Engineer: The target is mRNA interferase from Actinomycetota, with this sequence: MLRGEIWRVDLDPVRGSEANKQRPAIIVSNDRANATATQLGRGVVTVVPVTSNTEKVYPFQFLISRGPSGLDVDSKAQAEQVRSVAVQRLTRLIGRVSPAELRGLDDALRLHLSL

The starting minibinder is: VRIRATNGAKGRYSQAKGTSLARFDAPPKKKNSKVKVEVTVIQSKEKKNGKPTFTINVWDADGKVLKYLEKITPKKVKKYLEKNFGIKLEFVDD

Here is the predicted structure of the unmutated complex.
């Protein structure tokens, strides 16, 4: 589990949901923290959710191309929705963002968080 | 399957059930190339003849896709990485 990887996050249980929703998210926590969380099996990692709704892309968001990323459709990272998740909720490795996409996401996070 | 470099190439690895990923900061083979590349090998969802398949991505520093190979066999992955980057890979069954 490495920074910049795209994982499917399992939202279980989902109250009121018509379907089991698994959402892509990008790992943005550092790799030392990621290694500790996975080794213990009960830690948290920090992720940025991904959506295929790319109609409007704000400065605190970043486009991610399908294909090389492992995503089936062009998507955007929503840095304003950065969150911690239990490592157990990360159910499937989808792929990773490119080096340039990760830099763009880092810039989006800095903008959103005033860092 | 697990992915490992066997010849000392610096790799970073990630694994989930039925999916694995390896990343390498690989220089181009030509000395006078100014482009340092990132190479990613990720196990695909699809199998071929019951065997795992993989995707290879090669990006330059600007994020341009220099190579994108999908659904290729372990044998072809080994050949490509060795020929182009001098990286020897092994695939180990879970």
């Amino acid at each position: 589990m490495l920074r910049g990887e795209i994982w499917r996050v399992d939202l279980d249980p989902v109250r009121g949901s018509e379907a089991n929703k698994q959402r892509p998210a990008i790992i943005v926590s550092n790799d030392r923290a990621n290694a500790t969380a996975t080794q213990l099996g009960r830690g948290v990692v920090t992720v940025v959710p991904v959506t295929s709704n790319t109609e409007k892309v704000y400065p605190f968001q970043f486009l991610i191309s399908r294909g090389p990323s492992g995503l089936d459709v062009d998507s955007k990272a929503q840095a304003e929705q950065v969150r911690s998740v239990a490592v157990q909720r990360l159910t499937r490795l989808i792929g990773r963002v490119s080096p340039a996409e990760l830099r763009g996401l880092d810039d989006a996070l800095r903008l959103h968080l005033s860092l | 399957v697990r992915i490992r470099a066997t010849n000392g190439a610096k790799g970073r690895y990630s694994q989930a059930k039925g999916t694995s990923l390896a990343r390498f900061d690989a220089p181009p083979k030509k000395k006078n190339s100014k482009v340092k590349v990132e190479v990613t090998v990720i196990q695909s969802k699809e199998k071929k003849n019951g065997k795992p398949t993989f995707t290879i991505n090669v990006w330059d520093a600007d994020g341009k896709v220099l190579k994108y190979l999908e659904k290729i066999t372990p044998k072809k992955v080994k050949k490509y990485l060795e020929k182009n980057f001098g990286i020897k890979l092994e695939f180990v069954d879970d």

Analyst: All structures and effects of sequence changes here are computed predictions, not measurements.

Engineer: What does the replacement S14E do to the binder?

Analyst: S14, on the binder's second strand, hydrogen-bonds to target E5 and the backbone of target M1. With glutamate, predicted binding is much weaker, and the starting design remains the incumbent, our best so far. No reliable complex emerges, plausibly because a hydrogen-bond donor beside E5 has become a repelling negative charge.

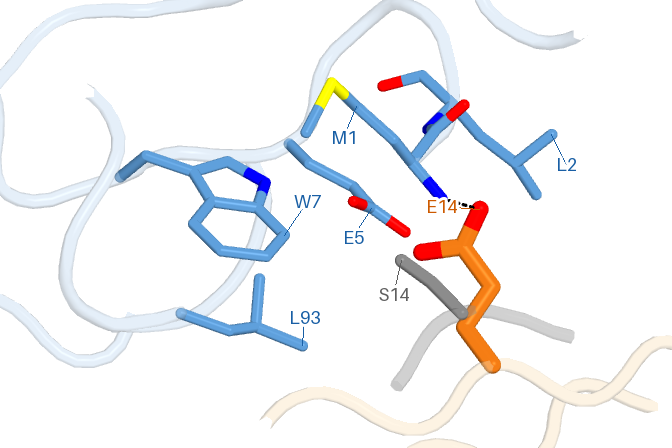
S14E near target M1, L2 and E5, with the old side chain gray, the new one orange and target residues blue. Dashes in these pictures mark polar contacts in a single prediction; the text goes by what most predictions agree on, which may be fewer bonds.

Engineer: What about Y68E?

Analyst: Binder Y68, on strand six, lies against target G67 and P68 and hydrogen-bonds to the G67 backbone. By the model, this candidate is less likely to bind and is dropped. Its placement is uncertain, but glutamate probably cannot cover that loop as an aromatic ring does.

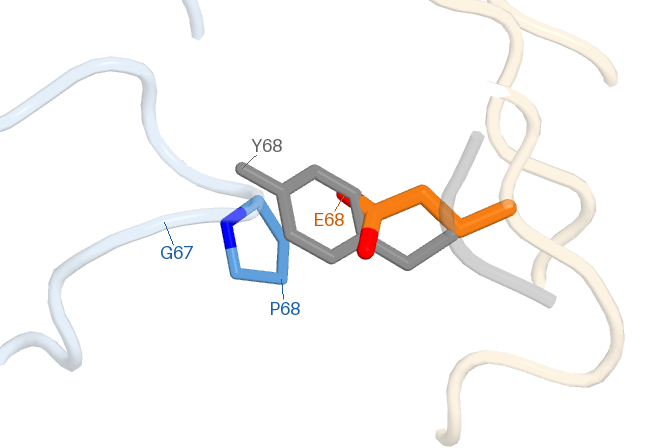
Y68E beside target G67 and P68.

Engineer: And T19S?

Analyst: Binder T19, on strand three, rests on target L93. Predicted binding is stronger with serine, so this becomes the incumbent. S19 keeps that contact, adds target R92 and hydrogen-bonds to the L93 backbone. Removing threonine's methyl group may let the hydroxyl approach the target strand more easily.

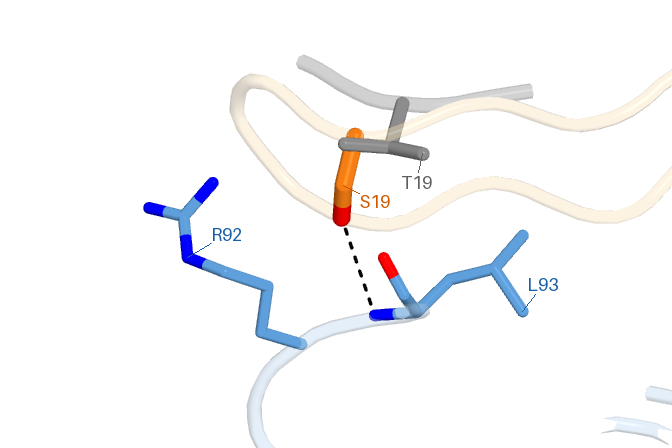
T19S with target R92 and L93.

Engineer: How do R12M, S14Y, G63N and Y68F fare together?

Analyst: Binder R12 touches target L2, S14 bonds to target M1 and E5, loop residue G63 grazes target S98 through A100, and Y68 covers target G67 and P68. The candidate is much less likely to bind, by the model, and is discarded. It has no dependable bound arrangement. Tyrosine might crowd serine's site, but no single replacement can be blamed.

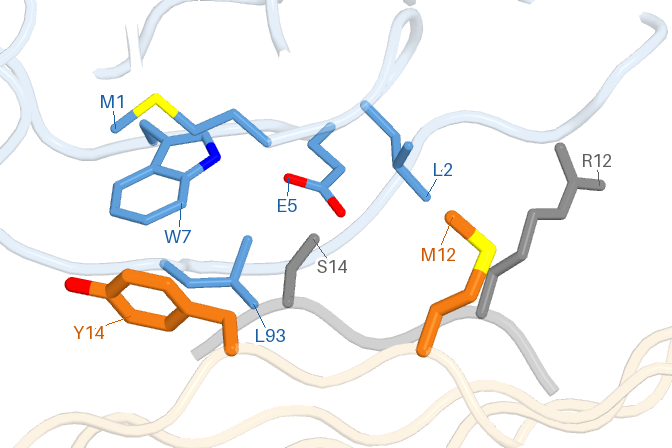
S14Y and R12M near target M1, L2, E5 and W7.

Engineer: What happens with R12A, E38A, K45F and V65G?

Analyst: Binder R12 contacts target L2, and E38, on strand four, forms a salt bridge with target R96. In the binder's loops, K45 has no consistent partner and V65 brushes target P68. Predicted binding is far weaker, so the incumbent stays.

F45 meets target R92 and binder R23 gains target L2, but the alanines make only glancing contacts and G65 no lasting one. The salt bridge goes, as does binder S19's packing against target L93. These losses together probably outweigh the gains.

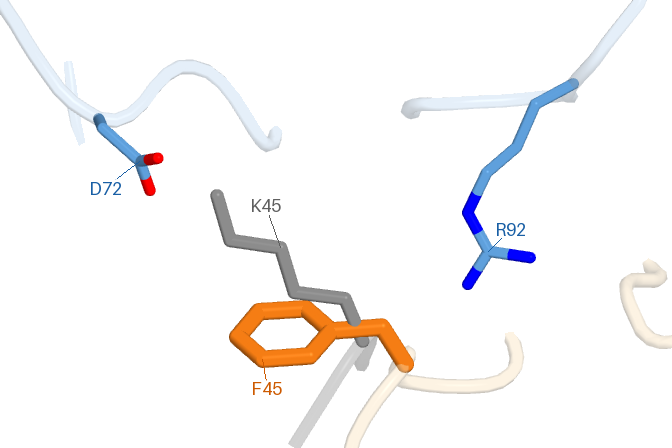
K45F with target D72 and R92.

Engineer: What does I42E do?

Analyst: Binder I42, on strand four, sits against target G95. The model makes this candidate far less likely to bind, so isoleucine stays. The complex is too uncertain to read contacts from. Glycine leaves the target's backbone exposed, and burying a charge against it would likely cost more than covering it with a hydrophobic group.

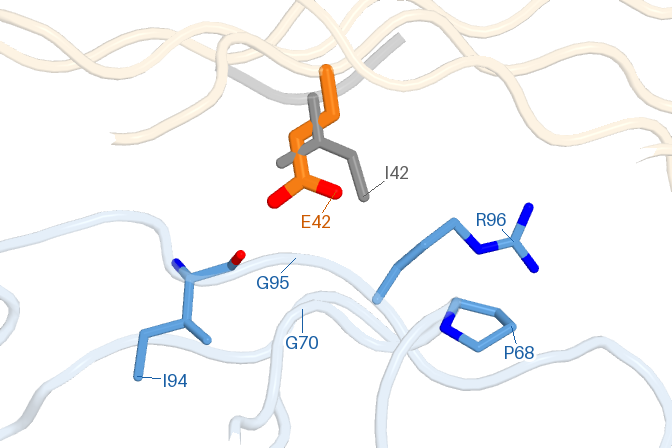
I42E near target I94, G95 and R96.

Engineer: Suppose we combine S19L, L21V, E38W and T40Q.

Analyst: On binder strand three, S19 touches target R92 and bonds to the L93 backbone, while L21 spans target L93, G95 and R96. On strand four, E38 and T40 hold target R96 by a salt bridge and a hydrogen bond. Much weaker predicted binding rules this set out. No convincing placement is found, perhaps because several neighbouring polar contacts are disturbed at once.

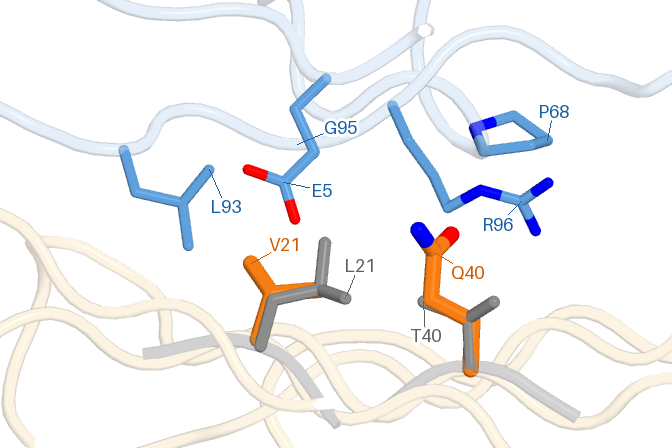
L21V and T40Q, overlaid on the incumbent's pose, with target L93, G95 and R96.

Engineer: And E38Q alone?

Analyst: Binder E38 pairs with the charge of target R96. With glutamine, the design is more likely to bind, by the model, and becomes the incumbent. Q38 hydrogen-bonds to R96 and leans on target P99, while binder I42 gains target I94. The neutral amide seems to preserve a polar link while allowing better packing.

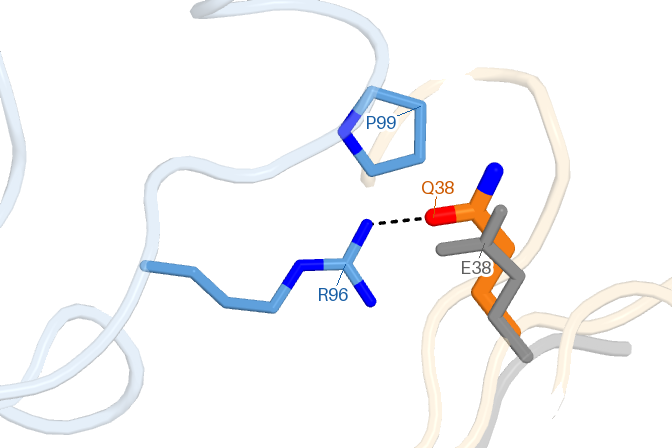
E38Q with target R96 and P99.

Engineer: What about S14V, R23E, S44N and Y68L?

Analyst: Binder S14 bonds to target M1 and E5. R23, on strand three, touches target L2 and the similarly charged R96. Loop residue S44 skims target R92, and Y68 covers target G67 and P68. Predicted binding comes out weaker, and none is kept.

V14 contacts target E5, W7 and L93, E23 forms a salt bridge with target R96, N44's backbone bonds to target R92, and L68 retains the loop contacts. However, serine's hydrogen bonds vanish, binder R12 loses its salt bridge to target D31, and binder T40 loses target R96. Those losses may matter more, though their shares cannot be separated.

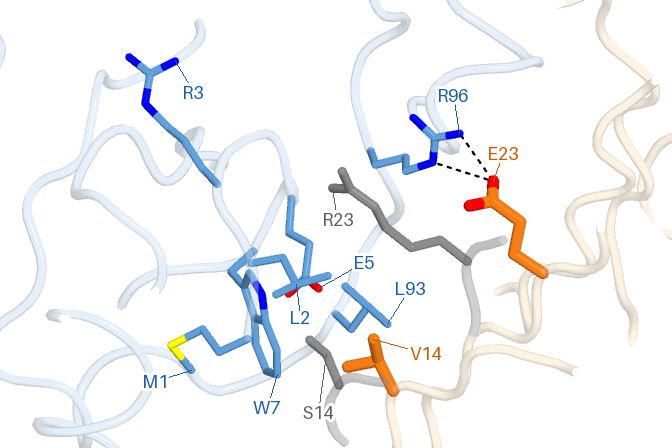
S14V and R23E with target M1, L2, E5, W7 and R96.

Engineer: How does R23D do by itself?

Analyst: Binder R23 lies against target L2 and R96, putting two positive charges close together. By the model, the aspartate candidate is less likely to bind, so arginine stays. D23 makes a salt bridge with R96 but gives up L2. Binder R12 and T40 lose their bonds to target D31 and R96 respectively, and binder I42 loses target I94. Pairing one charge apparently unsettles its neighbours.

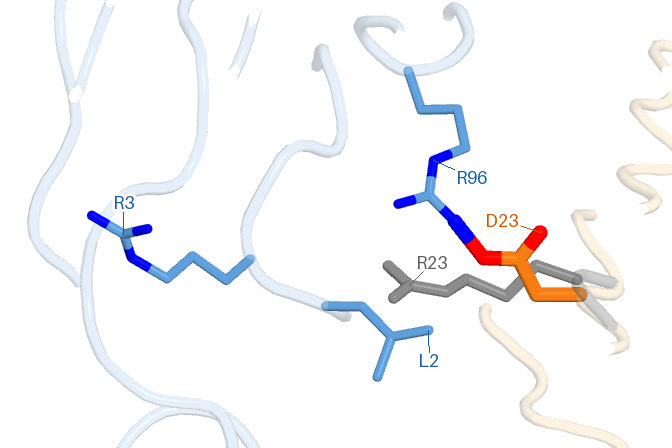
R23D beside target L2, R3 and R96.

Engineer: And Q15R?

Analyst: Binder Q15, on strand two, only grazes target W7. Predicted binding is essentially unchanged, and the incumbent stands. Arginine is similarly peripheral, suggesting this side chain contributes little, although binder W59 picks up target V97.

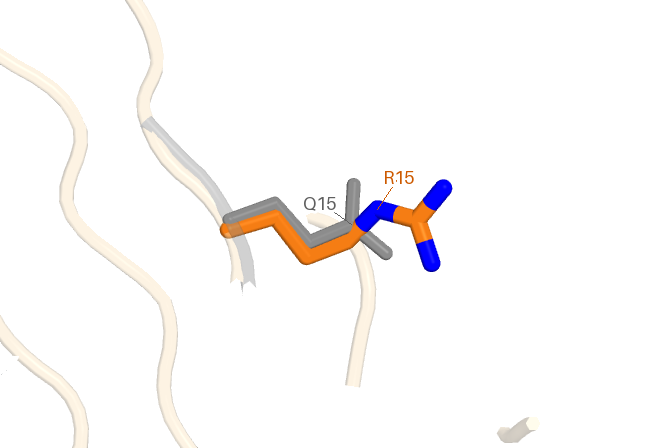
Q15R, with no target residue near enough to be drawn.

Engineer: What does reversing a charge with K45E do?

Analyst: In the current incumbent, binder K45 forms a salt bridge with target D72. The candidate is about as likely to bind, by the model, so lysine stays. E45 pairs with target R8 instead and touches target R92, apparently an even trade.

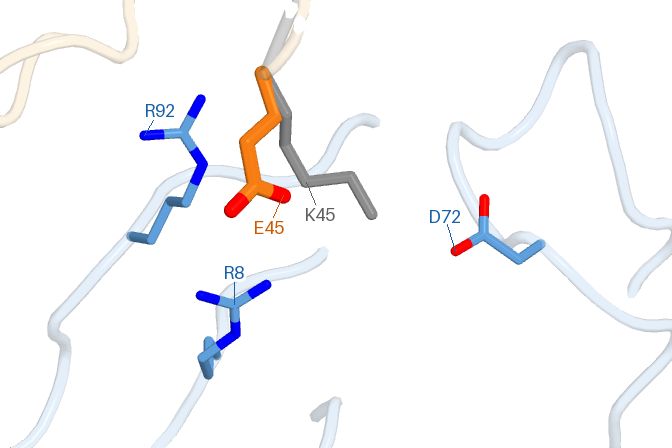
K45E among target R8, D72 and R92.

Engineer: How about A16N, K17R, S19A and Q38E?

Analyst: Binder A16, on strand two, touches target W7, and loop residue K17 brushes target R92. S19 bonds to the target's L93 backbone, and Q38 engages target R96 and P99. Predicted binding is far weaker, and the set is rejected.

N16 still touches W7, R17 remains marginal, and E38 regains its salt bridge but loses P99. A19 lacks serine's hydrogen bond, and binder G18 loses a backbone bond to target R92. Giving up both earlier gains probably contributes.

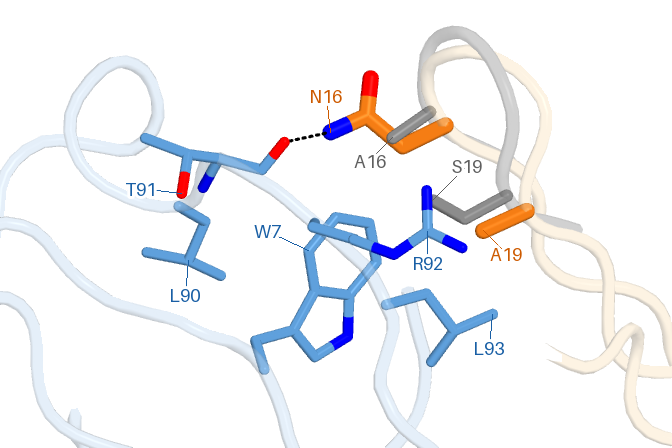
A16N and S19A near target W7, R92 and L93.

Engineer: What about L21V on its own?

Analyst: Binder L21 reaches across target L93, G95 and R96. Valine leaves the design much less likely to bind, by the model, and is not adopted. V21 touches only L93, and binder I42 loses target I94. The shorter, branched side chain seems to surrender packing while offering nothing in exchange.

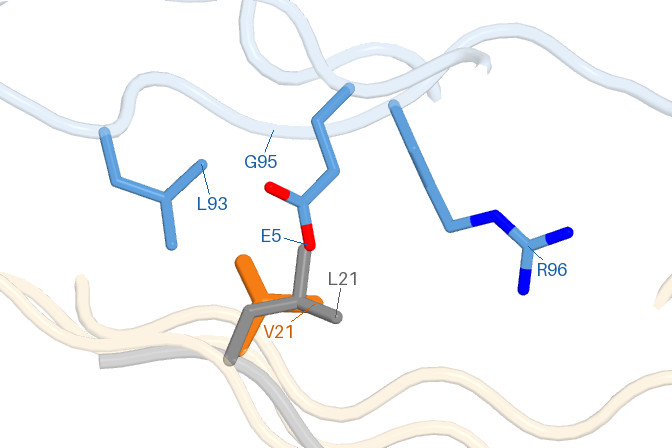
L21V with target E5, L93, G95 and R96.

Engineer: And K17N, L21S, K31S and D62E?

Analyst: Binder K17 skims target R92, and L21 spans target L93, G95 and R96. In other binder loops, K31 has no stable partner and D62 grazes target A100 and R103. Predicted binding is stronger, and all four enter the incumbent.

N17 rests on target W7 and hydrogen-bonds to the backbones of target V87 and L90. S21 bonds to target E5, taking over from binder S14, which now nestles against target M1 and L2. S31 and E62 remain peripheral. The new hydrogen bonds may repay the lost leucine packing, but no replacement is isolated here.

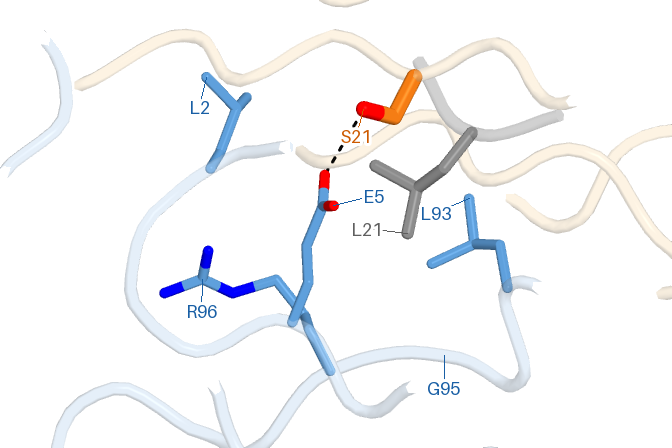
L21S with target L2, E5, L93, G95 and R96.

Engineer: What do Q15T, N17K, W59Y and E62D do?

Analyst: Binder Q15 now has no regular contact, and N17 engages target W7, V87 and L90. W59, on strand five, covers target S98 and P99, while E62 brushes target A100 and R103. By the model, this candidate is far less likely to bind, so the incumbent holds. No trustworthy complex is predicted. Losing asparagine's bonds and shrinking the aromatic ring are both possible causes.

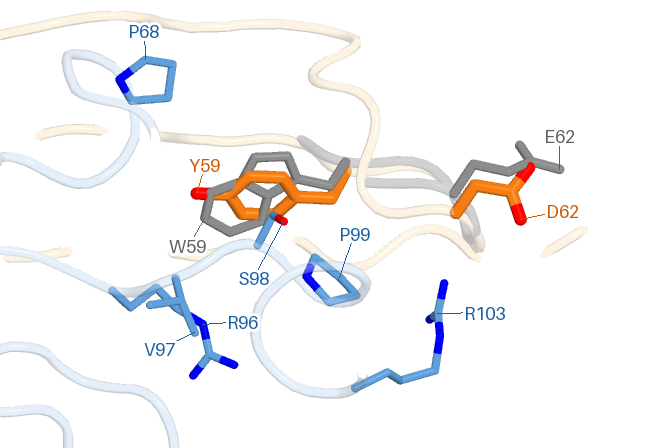
W59Y and E62D, overlaid on the incumbent's pose, with target S98, P99 and R103.

Engineer: Which design is best overall?

Analyst: The one carrying K17N, T19S, L21S, K31S, E38Q and D62E, with a confidently modelled interface and far stronger predicted binding than the start. Its sequence is: VRIRATNGAKGRYSQANGSSSARFDAPPKKSNSKVKVQVTVIQSKEKKNGKPTFTINVWDAEGKVLKYLEKITPKKVKKYLEKNFGIKLEFVDD

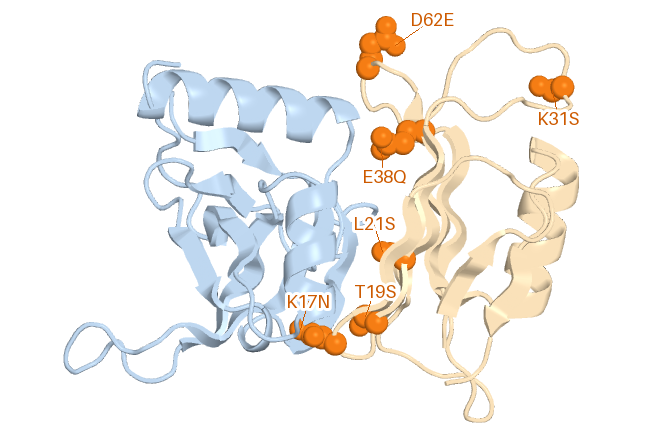
The final complex, with the target pale blue, the binder pale orange and side chains that differ from the start as orange spheres.

Engineer: What does this target want from a binder?

Analyst: The predictions favor compact hydrogen-bonding residues along binder strands two and three and their connecting loop: serine at 14, 19 and 21 and asparagine at 17, facing the target's N-terminal residues and its stretch from V87 to L93. Serine 19 has support from a single replacement, whereas N17 and S21 have it only as part of a group.

They also favor neutral glutamine at binder position 38 near target P99, hydrophobic I42 over target G95, and Y68 against target G67 and P68. Binder R12 and R23, both now paired with target D31, look worth keeping, as do T40 against target R96 and W59 against target P99. Binder positions 15 and 45 appear tolerant.

The predictions argue against acidic residues at binder positions 14, 23, 42 and 68, against valine at 21, and against gaining one salt bridge at the expense of the contacts around it.